# Substitutions in a minibinder against a Streptomycetaceae DUF1917 domain-containing protein

Target, a DUF1917 domain-containing protein or one domain of it: MPTTPPGKWLWFLPIRALDAGWRLVERAVWDGKLGPGAKVATLGNVFDGDPTRRPVVIFTADCTDEGDVHRVLVALRTLGINDALAYKTDEATALGEYGDRVSLYTSPAGTTKVVRRTPRYAAPA

Starting minibinder, 93 residues: MARRRRRPRPAIELDEDDVRISPDGYLLMRFGGEIFVVKEENLLYFLRHNGLARESAYELLEAFVDRLEEKYKDDPEAQKVLERFREFVRRLR

Predicted starting complex, target first:
Amino acid sequence: MPTTPPGKWLWFLPIRALDAGWRLVERAVWDGKLGPGAKVATLGNVFDGDPTRRPVVIFTADCTDEGDVHRVLVALRTLGINDALAYKTDEATALGEYGDRVSLYTSPAGTTKVVRRTPRYAAPA
Amino acid sequence: MARRRRRPRPAIELDEDDVRISPDGYLLMRFGGEIFVVKEENLLYFLRHNGLARESAYELLEAFVDRLEEKYKDDPEAQKVLERFREFVRRLR
Repeated sequence: MPTTPPGKWLWFLPIRALDAGWRLVERAVWDGKLGPGAKVATLGNVFDGDPTRRPVVIFTADCTDEGDVHRVLVALRTLGINDALAYKTDEATALGEYGDRVSLYTSPAGTTKVVRRTPRYAAPA
Repeated sequence: MARRRRRPRPAIELDEDDVRISPDGYLLMRFGGEIFVVKEENLLYFLRHNGLARESAYELLEAFVDRLEEKYKDDPEAQKVLERFREFVRRLR
């Protein structure tokens, strides 16, 4: 298991919506409807960003398992999470700062589509 | 009314001592300024992913396991999750 690179869907919420969003995701992970886990920063830890957004992070076990990544996305949509979402890998974190900014997948708002490596800003063009 | 004593404590407002375990092997816990829900079979990913290599993190997790074993000593399903978690923590030594 530790040999496959994990990854995460990032659901950014305004601070005032963070508790409700977290409870939704926590319950879904708890019920086995998502992936292996999720996390959110505590309010004391993220106070530096006023009404700015903070992510609820939803993990998947293997960023290369597109079927599982898609399954988790569909589950998020079923929960009513319809925002545009970005998915990043922990491999990108290990490779350095530039990789951390590149989404491996994205999903347009209100869709169940997983778009691989959208050539937005990631291309060093 | 101005009393704000309120508000039922939601599940996500964990004190450092508030930890929950599900029969299906999920843990809800606070660690490193974050709140996590994680399935026991993925605790290794969780620990490595969040910088488990620190001695402080190891000691915190060991204390959590000790406390959880006491808190859930009458819950056989929780004990199964905790046995796996304890085994993982021991292998880090």

The site centers on target Pro36 to Thr42, which forms backbone hydrogen bonds with the binder's fourth strand and the preceding loop. On one side, a target helix presents Trp22, Glu26, Val29 and Trp30 to the binder's sheet. On the other, the binder's first helix reaches target Pro36, Lys39 and Asp90. All structures, and all judgments of whether a substitution helps or harms binding, are computed rather than measured.

## Ile12 to Ala and Glu34 to Leu

Predicted affinity falls when Ile12 to Ala and Glu34 to Leu are made in the starting design. Binder Ile12 originally rests against target Asp19 and Trp22, while binder Glu34 forms a salt bridge with target Lys39. Leucine cannot supply that charge, a plausible cost, but the variant cannot be placed reliably on the target.

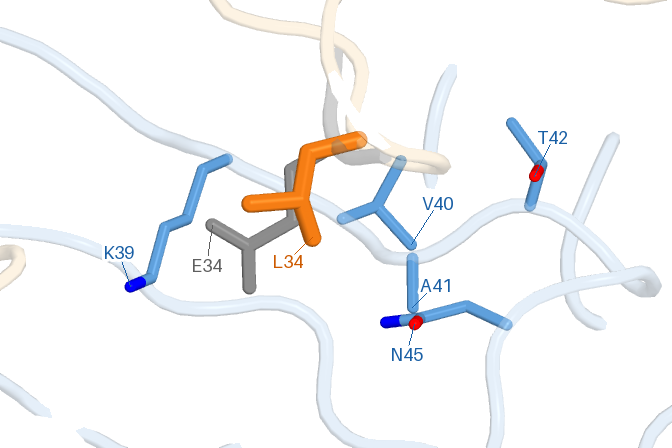
Binder Glu34 to Leu near target Lys39, Val40 and Ala41, with the old side chain gray, the new one orange and target residues blue. Only one of the repeated predictions is pictured each time, with dashes for its possible hydrogen bonds; the text goes by what most predictions agree on, which may be fewer bonds.

## Leu28 to Phe and Lys39 to Val

Binder Leu28 to Phe with Lys39 to Val is inferior to the start by the score. Binder Leu28 contacts target Glu26, and binder Lys39 makes a backbone hydrogen bond to target Pro36. Phenylalanine may crowd the target helix, though the new pose is too uncertain to tell.

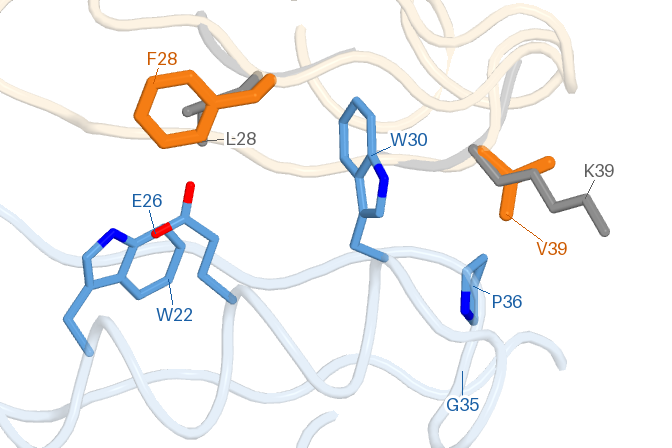
Binder Leu28 to Phe and Lys39 to Val, with target Glu26, Trp30 and Pro36.

## Val37 to Ile and Tyr45 to Arg

With Val37 to Ile and Tyr45 to Arg, predicted binding is reduced relative to the start. Binder Val37 nestles among target Trp22, Glu26, Val29 and Ala38, and binder Tyr45 meets target Pro2 and Ala61. Either extra bulk or the new charge could be responsible, and no dependable pose emerges.

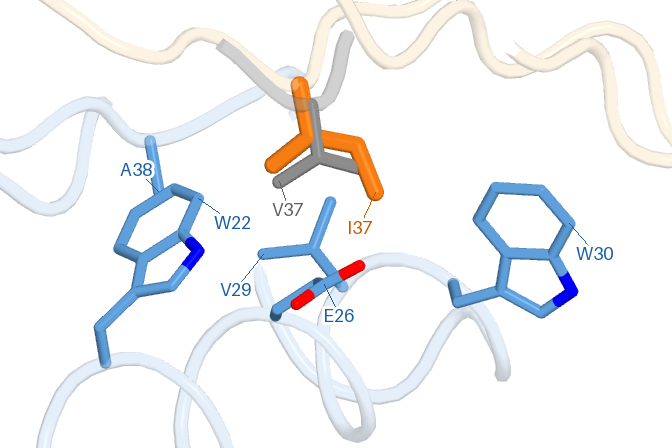
Binder Val37 to Ile among target Trp22, Glu26, Val29 and Ala38.

## Asn42 to Phe

Asn42 to Phe gives far higher predicted affinity than the start. In the binder's first helix, asparagine contacts target Pro36, whereas phenylalanine also reaches target Pro6. Aromatic rings stack well against proline, which probably explains the gain, even though binder Tyr45 leaves target Pro2 and binder Asn50 loses its hydrogen bond to target Lys39. This becomes the best design so far.

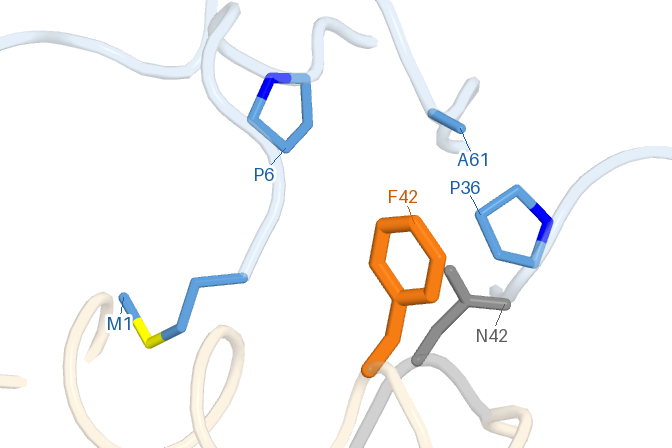
Binder Asn42 to Phe beside target Pro6 and Pro36.

## Leu28 to Ile and Phe46 to Met

Adding Leu28 to Ile and Phe46 to Met improves predicted binding, and both are carried forward. Binder position 28 still contacts target Glu26 and Trp30, and position 46 still contacts target Gly37 and Phe59. The new shapes may fit more comfortably, but the contacts do not reveal which substitution helps.

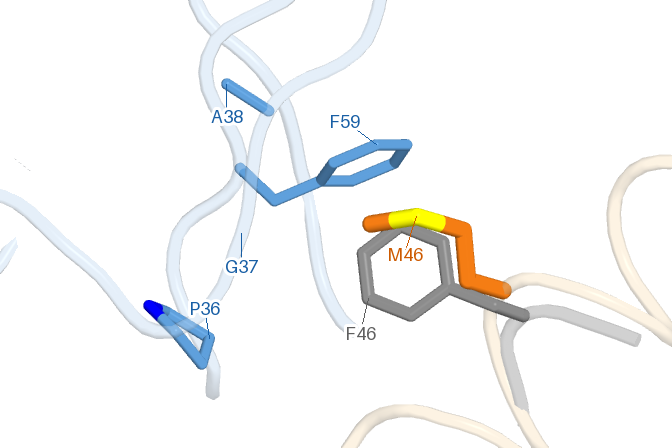
Binder Phe46 to Met beside target Gly37 and Phe59.

## Ile21 to Trp, Gly33 to Pro and Lys39 to Gln

Binder Ile21 to Trp, Gly33 to Pro and Lys39 to Gln leave predicted affinity far below the best design so far. Binder position 21 still only grazes target Trp30, and positions 33 and 39 keep their hydrogen bonds to target Thr42 and Pro36. The proline adds contact with target Asn45, while binder Val37 loses target Trp30. These small differences hardly explain the drop, although proline might strain the loop.

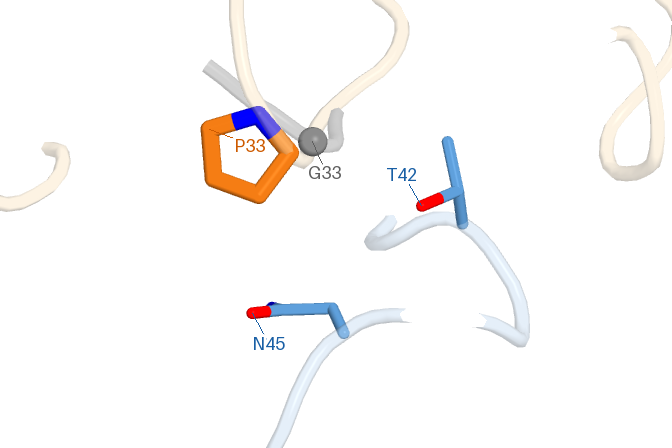
Binder Gly33 to Pro near target Thr42 and Asn45.

## Ile12 to Lys and Tyr45 to Ala

Predicted affinity falls sharply with Ile12 to Lys and Tyr45 to Ala. Neither residue at binder position 12 has a lasting target contact here. Binder Tyr45, however, lies against target Pro6 and Phe59 and hydrogen-bonds to target Asp90, whereas alanine only brushes Pro6. Losing the aromatic side chain is the likelier cause.

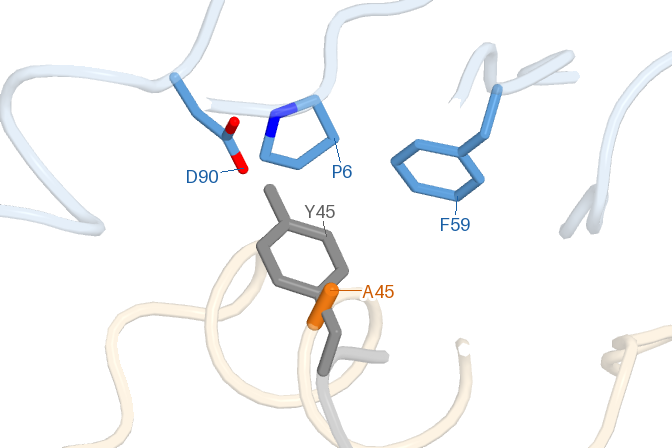
Binder Tyr45 to Ala with target Pro6, Phe59 and Asp90.

## Glu13 to Arg, Ile21 to Val and Val37 to Thr

The variant with Glu13 to Arg, Ile21 to Val and Val37 to Thr is far inferior by the score. Beforehand, binder Glu13 and Ile21 have little target contact, while Val37 sits in a largely nonpolar pocket. Threonine has valine's shape but would bring a hydroxyl into that pocket. This is a plausible penalty, though the variant yields no trustworthy pose.

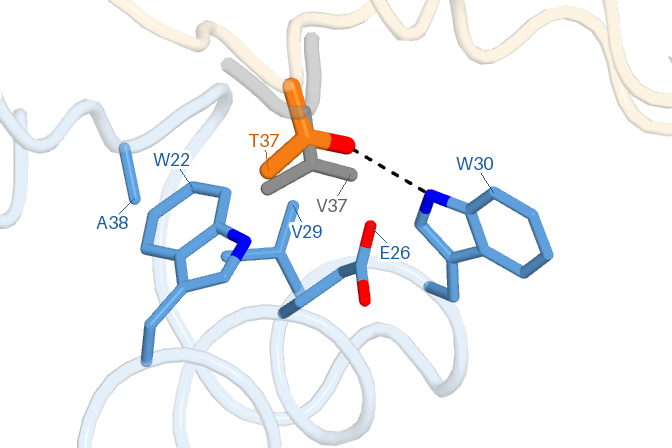
Binder Val37 to Thr among target Trp22, Val29, Trp30 and Ala38.

## Ile35 to Lys and Val37 to Ala

Ile35 to Lys with Val37 to Ala reduces predicted binding. The lysine keeps isoleucine's contacts with target Trp22 and Thr42, and both positions retain their backbone hydrogen bonds. Alanine gives up packing against target Trp30 and Ala38, suggesting an underfilled pocket, although the added charge may also cost something.

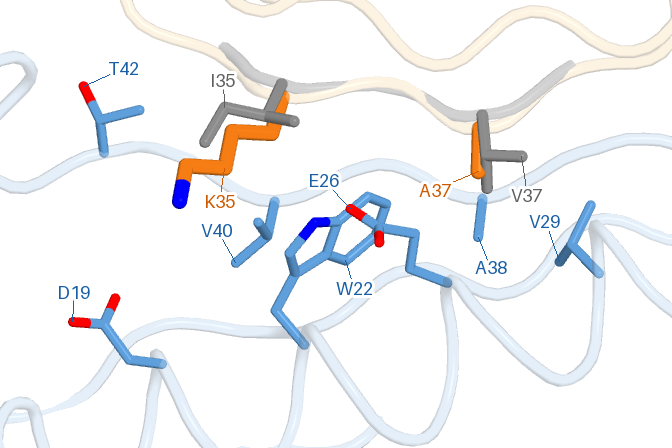
Binder Ile35 to Lys and Val37 to Ala with target Trp22, Val29, Ala38 and Thr42.

## Ile12 to Lys, Ile35 to Trp and Val38 to Ile

Predicted affinity is much lower with Ile12 to Lys, Ile35 to Trp and Val38 to Ile. The tryptophan still meets target Trp22 and Thr42, and binder Ile38 presses more fully on target Gly37. However, the binder shifts, and its Tyr45 and His49 lose their hydrogen bonds to target Asp90. Added bulk on the strand may displace the helix.

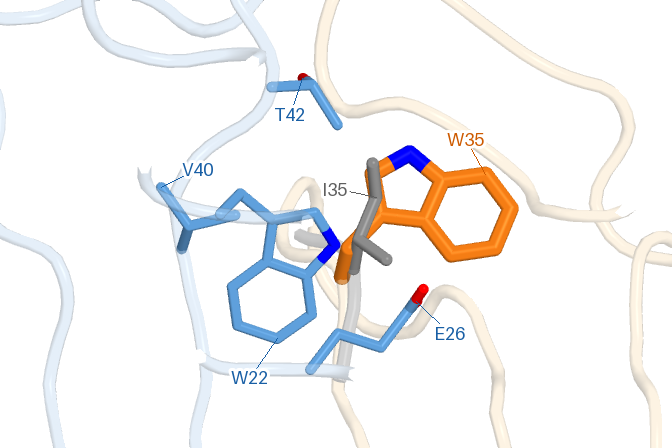
Binder Ile35 to Trp beside target Trp22, Val40 and Thr42.

## Pro10 to Arg, Phe36 to Met and Val38 to Ala

With Pro10 to Arg, Phe36 to Met and Val38 to Ala, predicted affinity rises, and all three enter the best design so far. Binder positions 10 and 38 still have little or no target contact, and methionine replaces phenylalanine against target Lys39. The gain may be indirect: binder Glu13 now touches and hydrogen-bonds to target Trp30, and binder Met46 reaches target Lys39.

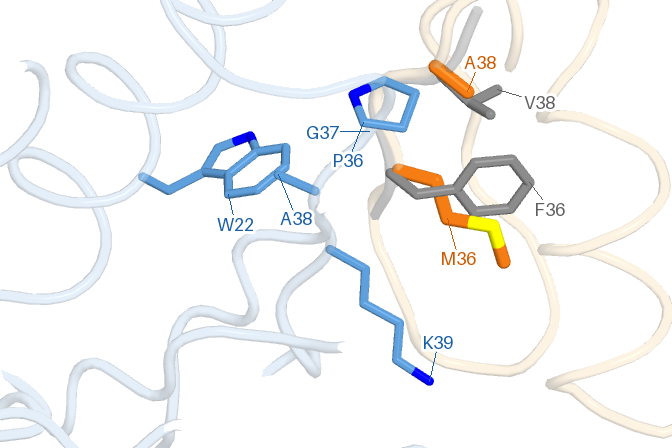
Binder Phe36 to Met and Val38 to Ala near target Pro36, Gly37 and Lys39.

## His49 to Glu

His49 to Glu lowers predicted affinity from that new level. The binder's histidine hydrogen-bonds to target Lys39 and Asp90. Glutamate forms salt bridges with target Lys8 and Lys39 but sits close to the negative Asp90. That repulsion, perhaps with the loss of binder Glu13 and Val37 contacts to target Trp30, appears to outweigh the bridges.

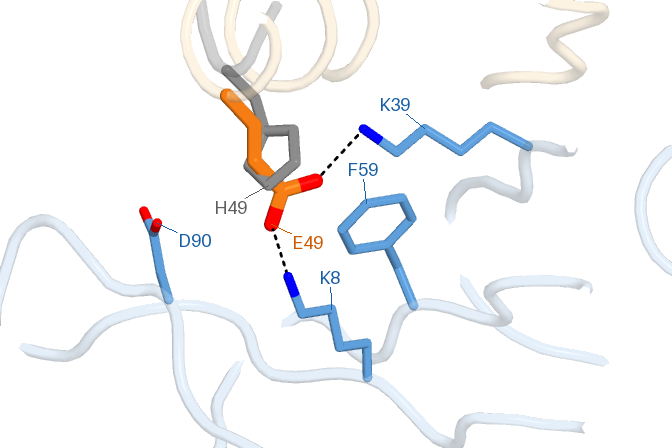
Binder His49 to Glu among target Lys8, Lys39, Phe59 and Asp90.

## Pro8 to Val, Ser22 to Asn and Met36 to Tyr

Combining Pro8 to Val, Ser22 to Asn and Met36 to Tyr is inferior by the score. Binder position 8 remains unengaged, the tyrosine keeps contact with target Lys39, and the asparagine adds a hydrogen bond to the backbone of target Trp30. Binder Glu13 meanwhile lets go of Trp30, which may offset the new bond.

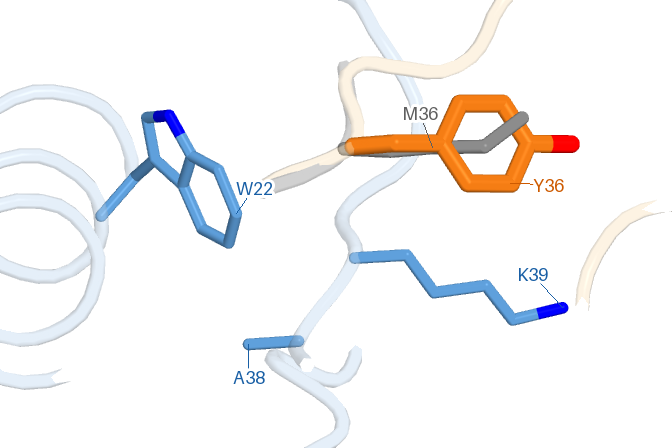
Binder Met36 to Tyr with target Trp22, Ala38 and Lys39.

## Val37 to Ile

Val37 to Ile alone greatly reduces predicted binding. Isoleucine keeps the backbone hydrogen bond to target Ala38 but loses contact with target Glu26, and binder Glu13 loses its hydrogen bond to target Trp30. So large a cost for one extra methylene group suggests a pocket with little spare room.

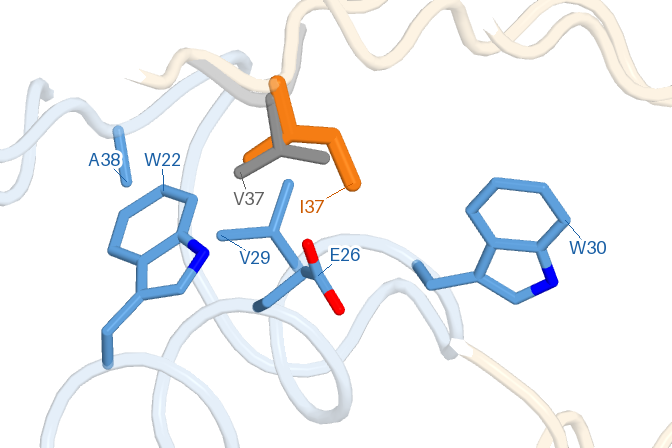
Binder Val37 to Ile with target Trp22, Glu26, Val29, Trp30 and Ala38.

## Arg20 to Leu and Glu34 to Ser

Predicted affinity falls steeply with Arg20 to Leu and Glu34 to Ser. Leucine scarcely reaches target Trp30, where the arginine rested. Serine loses the salt bridge to target Lys39 and only skims target Val40 and Ala41. Either loss could matter, and binder Glu13 also loses its hydrogen bond.

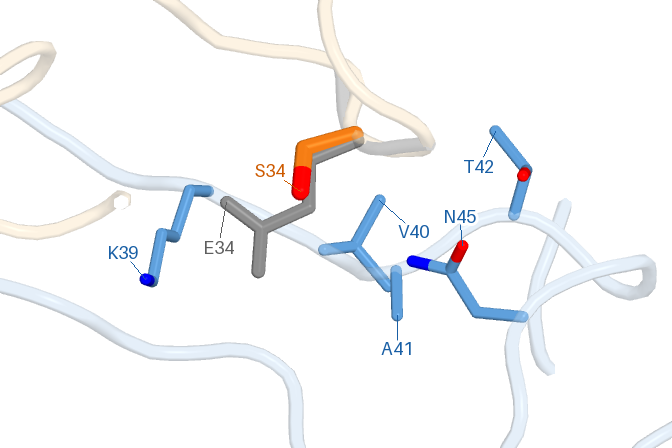
Binder Glu34 to Ser near target Lys39, Val40 and Ala41.

## Met36 to Phe

The reversion Met36 to Phe gives lower predicted affinity than the best design so far. Both side chains contact target Lys39, but with phenylalanine, binder Glu13 no longer hydrogen-bonds to target Trp30. This isolates a benefit of methionine, whose flexibility may suit the site better than a rigid ring.

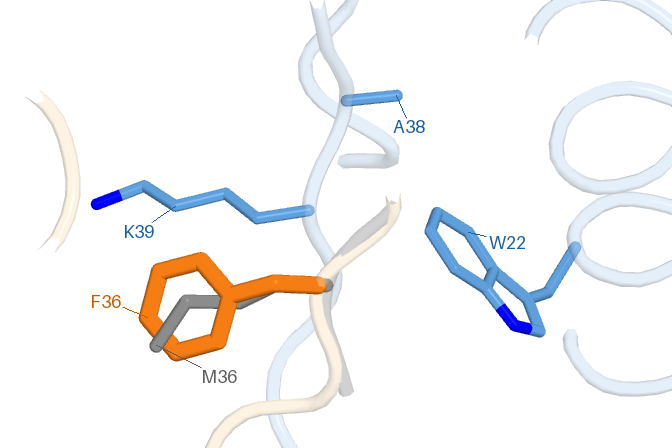
Binder Met36 to Phe with target Trp22, Ala38 and Lys39.

## The resulting design and the target's preferences

The best design overall carries Pro10 to Arg, Leu28 to Ile, Phe36 to Met, Val38 to Ala, Asn42 to Phe and Phe46 to Met. Its interface is modelled confidently, and its predicted affinity is far higher than that of the start.

Final sequence: MARRRRRPRRAIELDEDDVRISPDGYLIMRFGGEIMVAKEEFLLYMLRHNGLARESAYELLEAFVDRLEEKYKDDPEAQKVLERFREFVRRLR

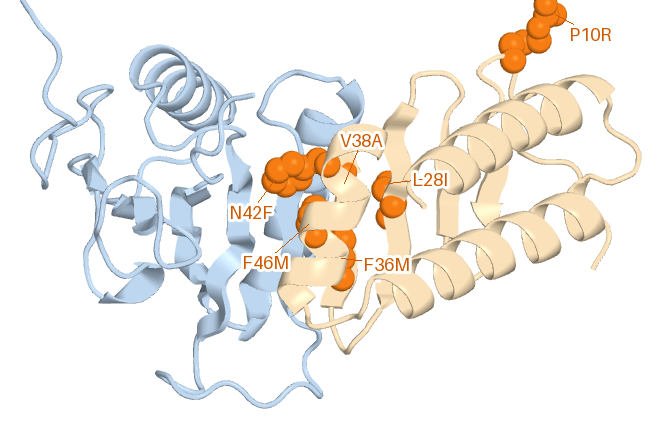
The final complex, with the target pale blue, the binder pale orange and side chains that differ from the start as orange spheres.

The predictions favor a binder strand paired with the target backbone between Pro36 and Thr42, with closely sized side chains. Binder position 37 prefers valine: isoleucine is costly alone, and variants containing alanine or threonine also fare worse. Methionine is preferred to an aromatic ring at 36. Combined substitutions suggest, less firmly, keeping binder Gly33 in the loop, Glu34 opposite target Lys39 and Ile35 against target Trp22, and avoiding added bulk at 35 and 38.

On the binder's helix, the predictions favor Phe42 against the target's prolines, probably Tyr45 against target Phe59, and His49 rather than an acid beside target Asp90. Across the site, contacts from binder Glu13 and Arg20 to target Trp30 appear worth preserving, since variants that gain polar bonds while giving up some of the hold on this tryptophan have lower predicted affinity.